Substitutions in a nanobody directed against a metal-binding protein

The target was a metal-binding protein with the sequence: MSIKRNIAVLAMLFSVSVSATDVEEQQLTVLKDPNCGCCEKWLQALPDSFSVSVQHPNNLTQRKRDSGISAEVQSCHTAISSNGYVFEGHVPPTLVSHYLAGKKSENGIGLTVPGMPVGSVGMEMGTRFQPYTVYEIKKDGSITPYKQIASLEQQQALSNGGL

Its site comprised a set of strands and neighbouring loops. The binder, a 118-residue nanobody, started as: QWQLVESGGGLVQAGGSLRLSCTASGFTGRILLGGWYRQTAGNEREWVAFILSSGGATYADSVKGRFTISRDNAKNTVYLQMNSLKPEDTAVYYCATLDTGGSGLESWGQGTPVTVSS

Predicted structure:
Amino acid sequence: MSIKRNIAVLAMLFSVSVSATDVEEQQLTVLKDPNCGCCEKWLQALPDSFSVSVQHPNNLTQRKRDSGISAEVQSCHTAISSNGYVFEGHVPPTLVSHYLAGKKSENGIGLTVPGMPVGSVGMEMGTRFQPYTVYEIKKDGSITPYKQIASLEQQQALSNGGL
Amino acid sequence: QWQLVESGGGLVQAGGSLRLSCTASGFTGRILLGGWYRQTAGNEREWVAFILSSGGATYADSVKGRFTISRDNAKNTVYLQMNSLKPEDTAVYYCATLDTGGSGLESWGQGTPVTVSS
Repeated sequence: MSIKRNIAVLAMLFSVSVSATDVEEQQLTVLKDPNCGCCEKWLQALPDSFSVSVQHPNNLTQRKRDSGISAEVQSCHTAISSNGYVFEGHVPPTLVSHYLAGKKSENGIGLTVPGMPVGSVGMEMGTRFQPYTVYEIKKDGSITPYKQIASLEQQQALSNGGL
Repeated sequence: QWQLVESGGGLVQAGGSLRLSCTASGFTGRILLGGWYRQTAGNEREWVAFILSSGGATYADSVKGRFTISRDNAKNTVYLQMNSLKPEDTAVYYCATLDTGGSGLESWGQGTPVTVSS
């Protein structure tokens, strides 16, 4: 009797406090040129937990600057979360999820992978791999290092929480 | 073919100052990002500071308020002014850049040793 009443009240408080916050919506608006092949490959690498809307703005470079992404650190596409965080270029999808769910630096607005490093997600070319850095973007457009990706093996292992 | 050349390292007592320089010799492009890393024996390189071509600068927490990064775009040179030096700042300091032709690669210099005596 008391266990059922505790489960009714405690389950409502318990389940709301524990499970509901982990199903947070991962909505992305992706800005890209219509004919960007590596952008499409990156989109295909996103897990099904992401809900994606694609836009093709005529002024893509300026739209990126308006989102706080300075020209120095731009790439081919921009993903924007529903709460306004930005993910520029071939950022590993696991790191997108981790950044959205985790602690940001005080003035952090998102992540960037400048350029198109060979072997980054959406830029796969067999076993060829250029080591690269994922940077955190700050409100003032400056960057700090977020994660160094030294090998294809390390990139693939990110899904195991390998920050 | 261009290269990064660091200079300004040396031996200094704790509380002292050094100014490091990094020049892109033979470079005809634009450095989009200039940076400093440091490395102690047996450890991975540690980030120290970044500066964008637009002048925006960021620092590691361990050096914030003591170190200042700056750049002279006309000379393709990045500087690190290091004040209030501590023994734990002892390392080989490496300059790193991202350039206009880069795909996210960092070009690295040969390193300049800094020793801070207690």

Residues were numbered sequentially along each chain, without an antibody scheme. All structures and effects on binding were computed rather than measured. Each mutant was compared with the parent, the best design at that point, and its substitutions were carried forward only where stated.

1. Introduced together into CDR3, S103A and L105T produced a predicted loss in binding. Binder Ser103 had grazed the target loop from Gly115 to Pro117, and both original residues had brushed target Gln130. The mutant could not be placed reliably on the target, and such faint contacts did not explain why.

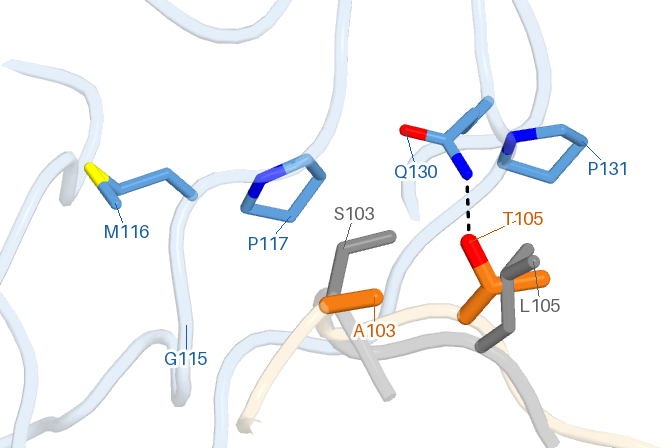
S103A and L105T near target Gly115 to Pro117 and Gln130, with old side chains gray, new ones orange and target residues blue. Throughout, dashed lines are the polar contacts of just the one model drawn; a bond that most other predictions lack is treated as absent in the text.

2. E106V, also in CDR3, impaired modelled binding. The glutamate had hydrogen-bonded to target Tyr135, which a valine side chain cannot do. Loss of that bond was a plausible cause, although the mutant's position on the target was uncertain.

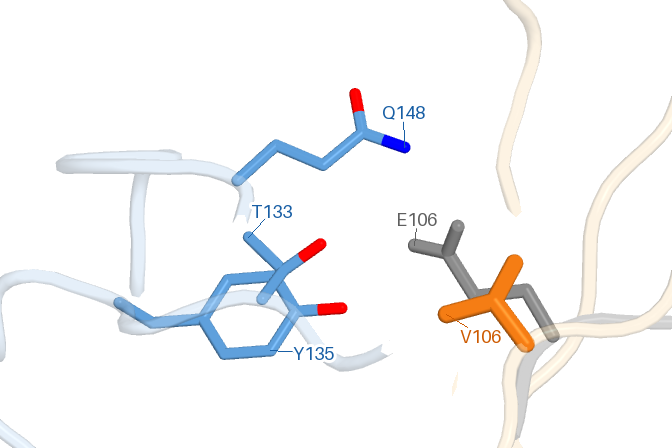
E106V beside target Thr133, Tyr135 and Gln148.

3. For G56K in CDR2 with S103Y in CDR3, the predicted binding outlook was strongly positive, and the mutant became the parent. Where glycine had made no lasting contact, Lys56 lay against target Asp140 and hydrogen-bonded to its backbone. Tyr103 replaced the serine's glancing contacts with packing against target Met116 and bonds from its own backbone to target Met116 and Gln130. The gain could not be divided between the substitutions.

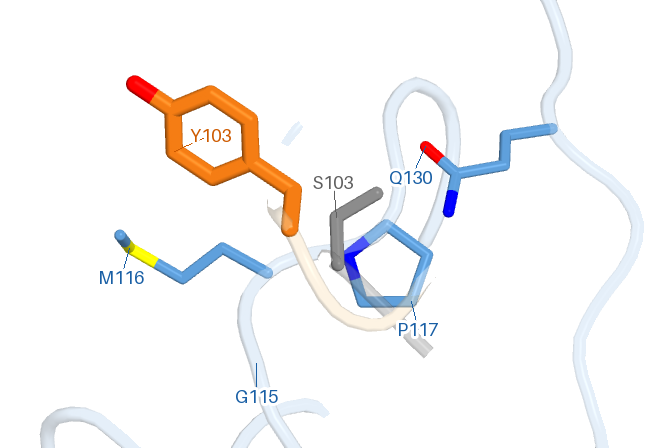
S103Y beside target Gly115, Met116, Pro117 and Gln130.

4. The CDR3 pair L105Q and E106Q was a loss for computed binding. Leu105 had rested on target Gln130, which glutamine scarcely reached. Glu106 had packed against target Tyr132 and hydrogen-bonded to Thr133 and Tyr135, whereas Gln106 retained only a bond to Thr133. Either thinning of contacts could have been responsible.

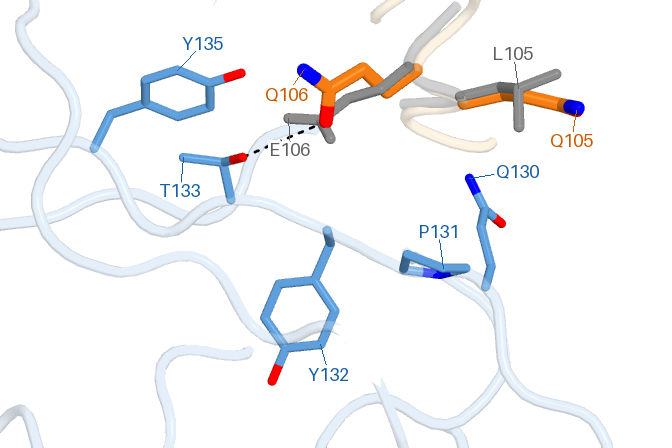
L105Q and E106Q with target Gln130, Tyr132, Thr133 and Tyr135.

5. The K56N mutant was predicted to bind less well than the parent. Asparagine preserved the bond from CDR2 to the backbone of target Asp140 but lost the packing. Lysine's length, and perhaps its positive charge, probably suited this acidic residue better.

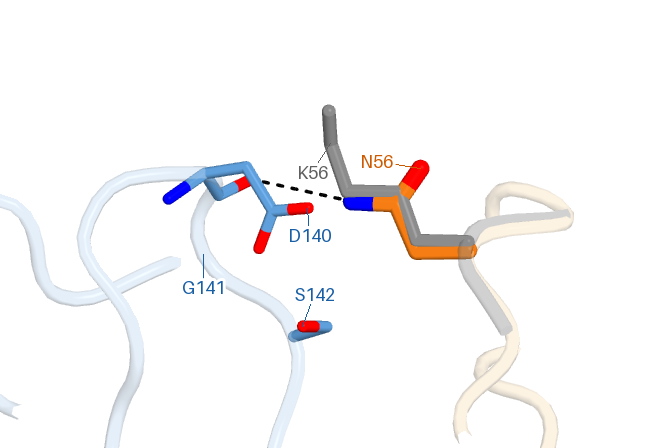
K56N beside target Asp140, Gly141 and Ser142.

6. With G104S in CDR3, predicted binding went down. The glycine backbone had bonded to target Gln130; serine instead bonded to the backbone of target Pro114 and touched Gly115 and Pro117. Other contacts shifted too, with binder Leu32 leaving target Glu72. A side chain here may have displaced the loop, outweighing the new contacts.

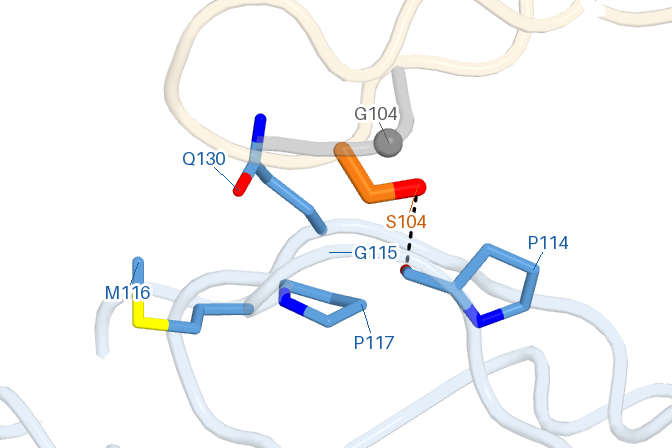
G104S with target Pro114 to Pro117 and Gln130.

7. Placed in the parent's CDR2, S53V produced a large loss in modelled binding. The serine side chain had hydrogen-bonded to target Glu72, whereas valine offered packing and a backbone bond. Binder Ser54 also lost its backbone bond to Glu72, and Leu52 its contact with target Ile143. A branched, nonpolar group apparently fitted poorly beside the carboxylate.

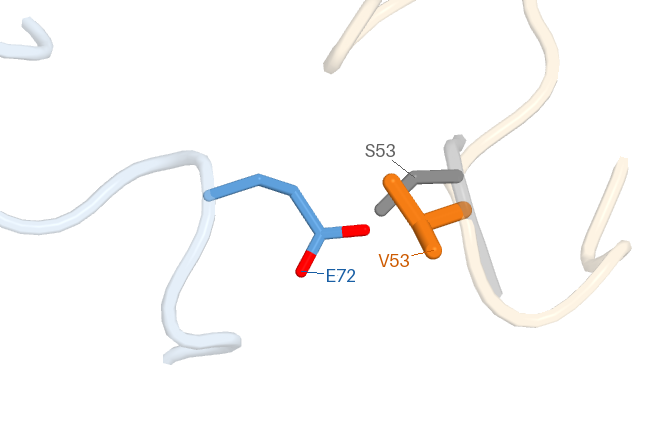
S53V beside target Glu72.

8. G102F in CDR3 improved predicted binding and was carried forward. Glycine had held no stable contact, but phenylalanine packed against target Met116, and their backbones hydrogen-bonded. Binder Tyr103 gave up its packing there, while Leu98 reached target Tyr135. A side chain large enough to cover the hydrophobic methionine probably helped seat the loop.

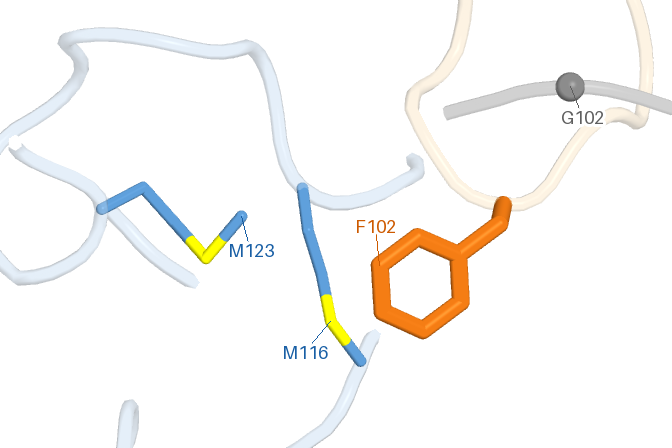
G102F beside target Met116 and Met123.

9. The computed outlook for F50I with S54N, both in CDR2, was negative. Phe50 had spanned target Tyr135, Ile143, Thr144 and Pro145, and isoleucine missed Thr144. Asn54 kept the backbone bond to target Glu72 but lacked the serine's side-chain bond. CDR3 contacts also shifted, and neither substitution could be singled out.

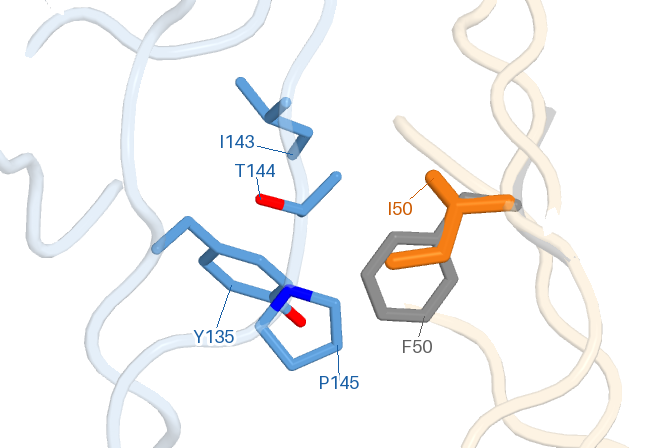
F50I against target Tyr135, Ile143, Thr144 and Pro145.

10. L33M in CDR1 was a loss for predicted binding. Methionine touched target Tyr135 and Ile143 just as leucine had, so its own contacts offered no explanation. Binder Leu98 did lose contact with Tyr135, suggesting that the branched leucine fitted this hydrophobic cluster better.

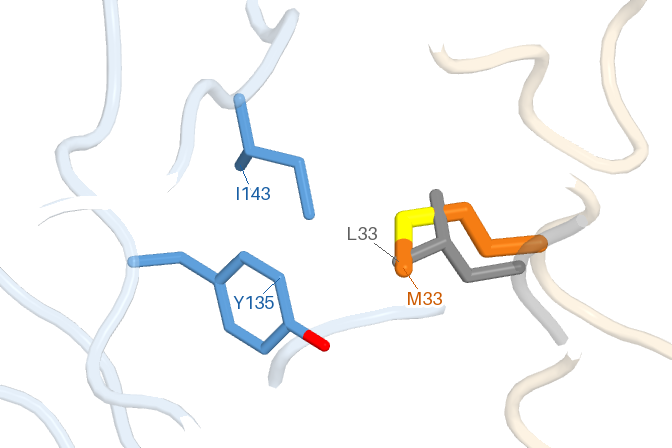
L33M against target Tyr135 and Ile143.

11. The mutant carrying S53P and L105Q was expected to bind more weakly than the parent. Proline, with neither a hydroxyl nor a backbone NH, merely rested against target Glu72, where serine had hydrogen-bonded. Gln105 again only grazed target Gln130. A new bond from binder Glu106 to the backbone of target Thr133 evidently did not compensate.

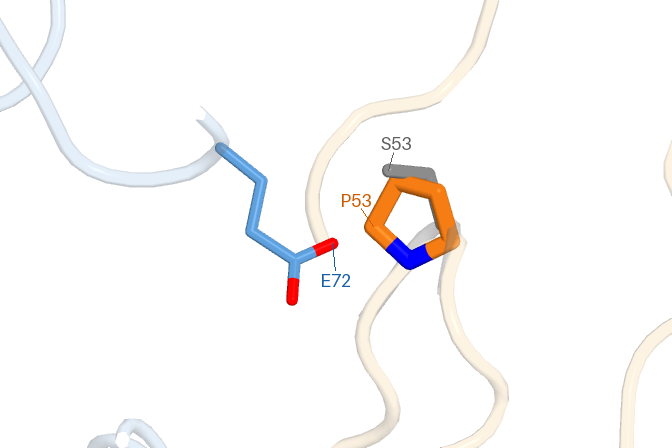
S53P beside target Glu72.

12. With Y103N in CDR3, modelled binding fell sharply. Tyrosine had packed against target Val118 and Met123 and bonded backbone to backbone with Met116. Asparagine lost these interactions, although it touched Met116, and binder Phe102 let go of that methionine. The aromatic ring therefore seemed to anchor this stretch of CDR3 on a hydrophobic patch.

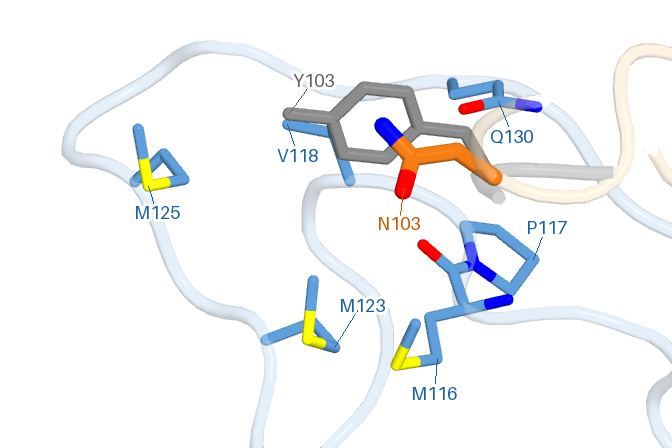
Y103N with target Met116, Val118, Met123 and Gln130.

13. Introduced together, F50V and G104T produced a large predicted loss in binding. The smaller Val50 no longer reached target Tyr135 or Thr144. Thr104 touched target Gly115 but lacked glycine's bond to Gln130, and neighbouring binder Tyr103 lost its backbone bonds. Disturbing CDR2 and CDR3 at once may have accounted for the size of the effect.

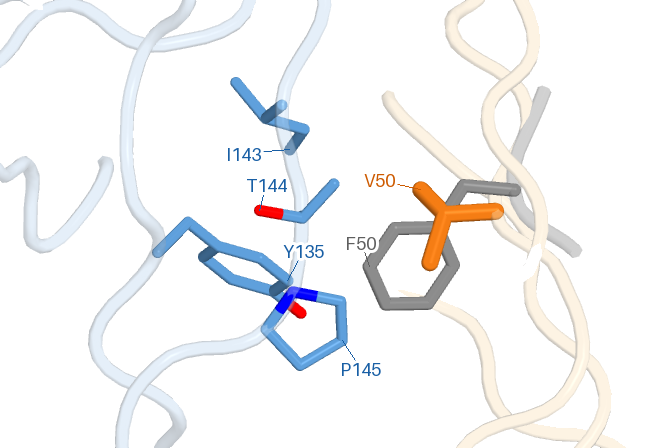
F50V against target Tyr135, Ile143, Thr144 and Pro145.

14. T58S in CDR2 improved computed binding and entered the parent. Serine kept the hydrogen bond to the backbone of target Ile143 and gave up threonine's packing against Thr144, while binder Leu32 gained contact with target Pro114. Removing the methyl group may have eased the fit, but the contacts gave no clear reason.

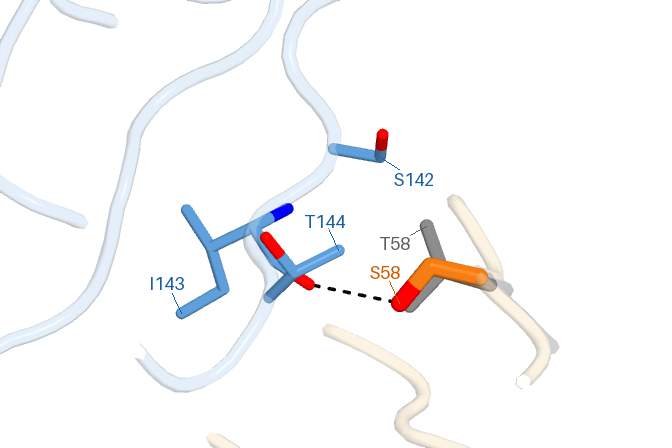
T58S beside target Ser142, Ile143 and Thr144.

15. For F50T, the predicted outlook was negative. Of the strand surface covered by the CDR2 phenylalanine, threonine reached only target Ile143, and binder Leu32, Leu98 and Phe102 also lost interactions. This single substitution suggested that the broad ring helped position the wider interface.

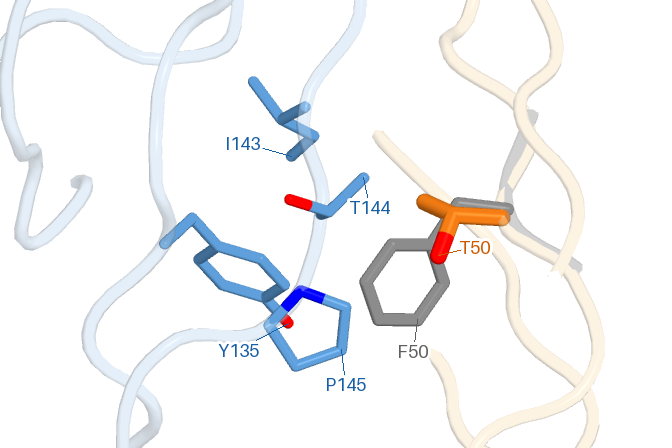
F50T against target Tyr135, Ile143, Thr144 and Pro145.

16. F102R was neutral for modelled binding and was not retained. Arginine reproduced the phenylalanine's packing and backbone bond with target Met116, although binder Tyr103 lost its own bond there. Arginine's long aliphatic stem could apparently stand in for the ring.

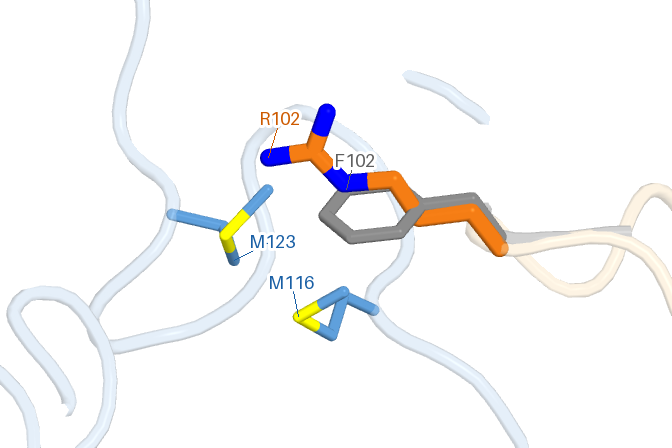
F102R beside target Met116 and Met123.

17. The K56R mutant was predicted to bind about as well as the parent, so lysine stayed. Arginine kept the bond to the backbone of target Asp140 and the contact with Ser142, adding packing against Asp140 and Gly141. Either long, basic side chain seemed sufficient.

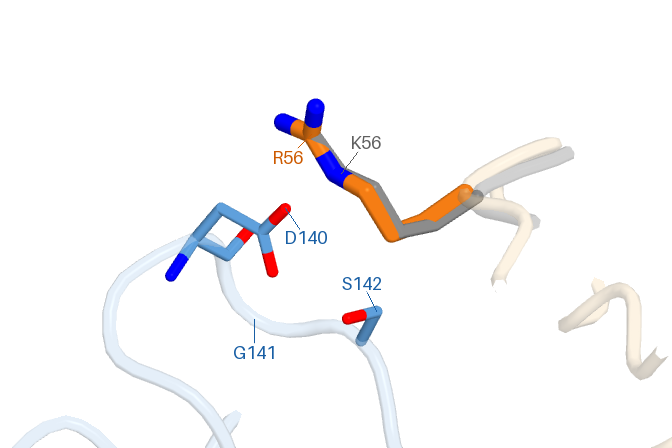
K56R beside target Asp140, Gly141 and Ser142.

18. With L32R in CDR1 and S53N in CDR2, predicted binding was flat, and the parent was kept. Arg32 preserved leucine's packing against target Glu72 and Pro114 and added a bond to the Glu72 backbone. Asn53 lost the serine's bonds to that glutamate and hardly met it. A gain may have offset a loss, but neither substitution was tested alone.

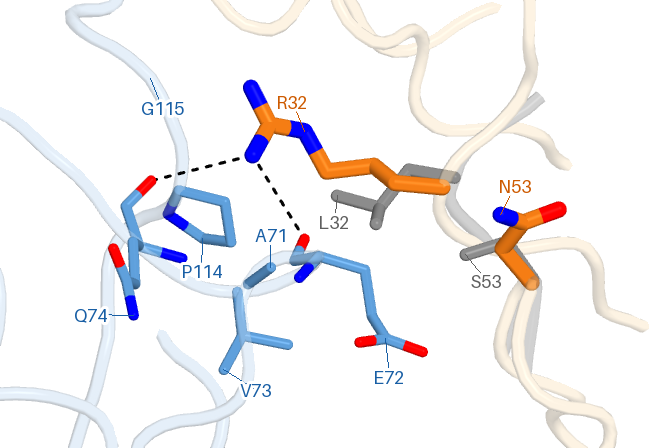
L32R and S53N with target Ala71 to Gln74, Pro114 and Gly115.

The best design overall was mutant 14, which carried G56K, T58S, G102F and S103Y. Its interface was modelled with confidence, and it was predicted to bind far better than the starting design. Its sequence was: QWQLVESGGGLVQAGGSLRLSCTASGFTGRILLGGWYRQTAGNEREWVAFILSSGKASYADSVKGRFTISRDNAKNTVYLQMNSLKPEDTAVYYCATLDTGFYGLESWGQGTPVTVSS

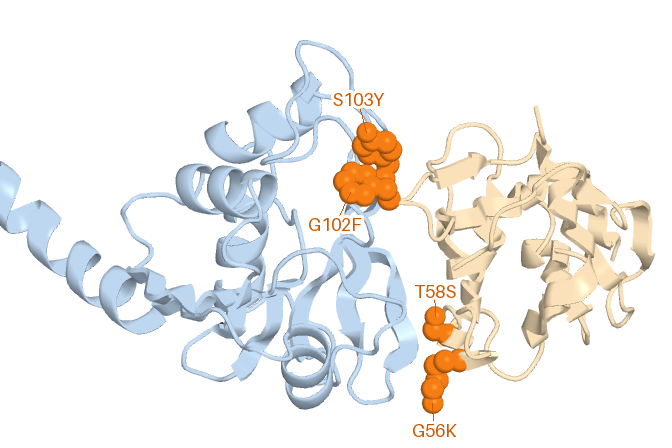
The final complex, with the target pale blue, the binder pale orange and side chains that differ from the start as orange spheres.

The predictions favoured a binder that covered two hydrophobic patches while hydrogen-bonding around them. On the strand patch of target Tyr135, Ile143 and Pro145, they preferred the large aromatic Phe50 and the branched Leu33, with a small hydroxyl-bearing serine at binder position 58. On the loop patch of target Met116, Val118 and Met123, they preferred tyrosine at binder position 103 and a large side chain, phenylalanine or arginine, at 102. The polar contacts were best served by binder Ser53 and probably Ser54 at target Glu72, lysine or arginine at 56 near target Asp140, and Glu106 near target Thr133 and Tyr135. Leucine appeared preferable at binder position 105, though it was never changed alone. The models argued against shrinking binder residues 50, 56 or 103, adding a side chain to Gly104, and placing nonpolar groups at 53 or 106.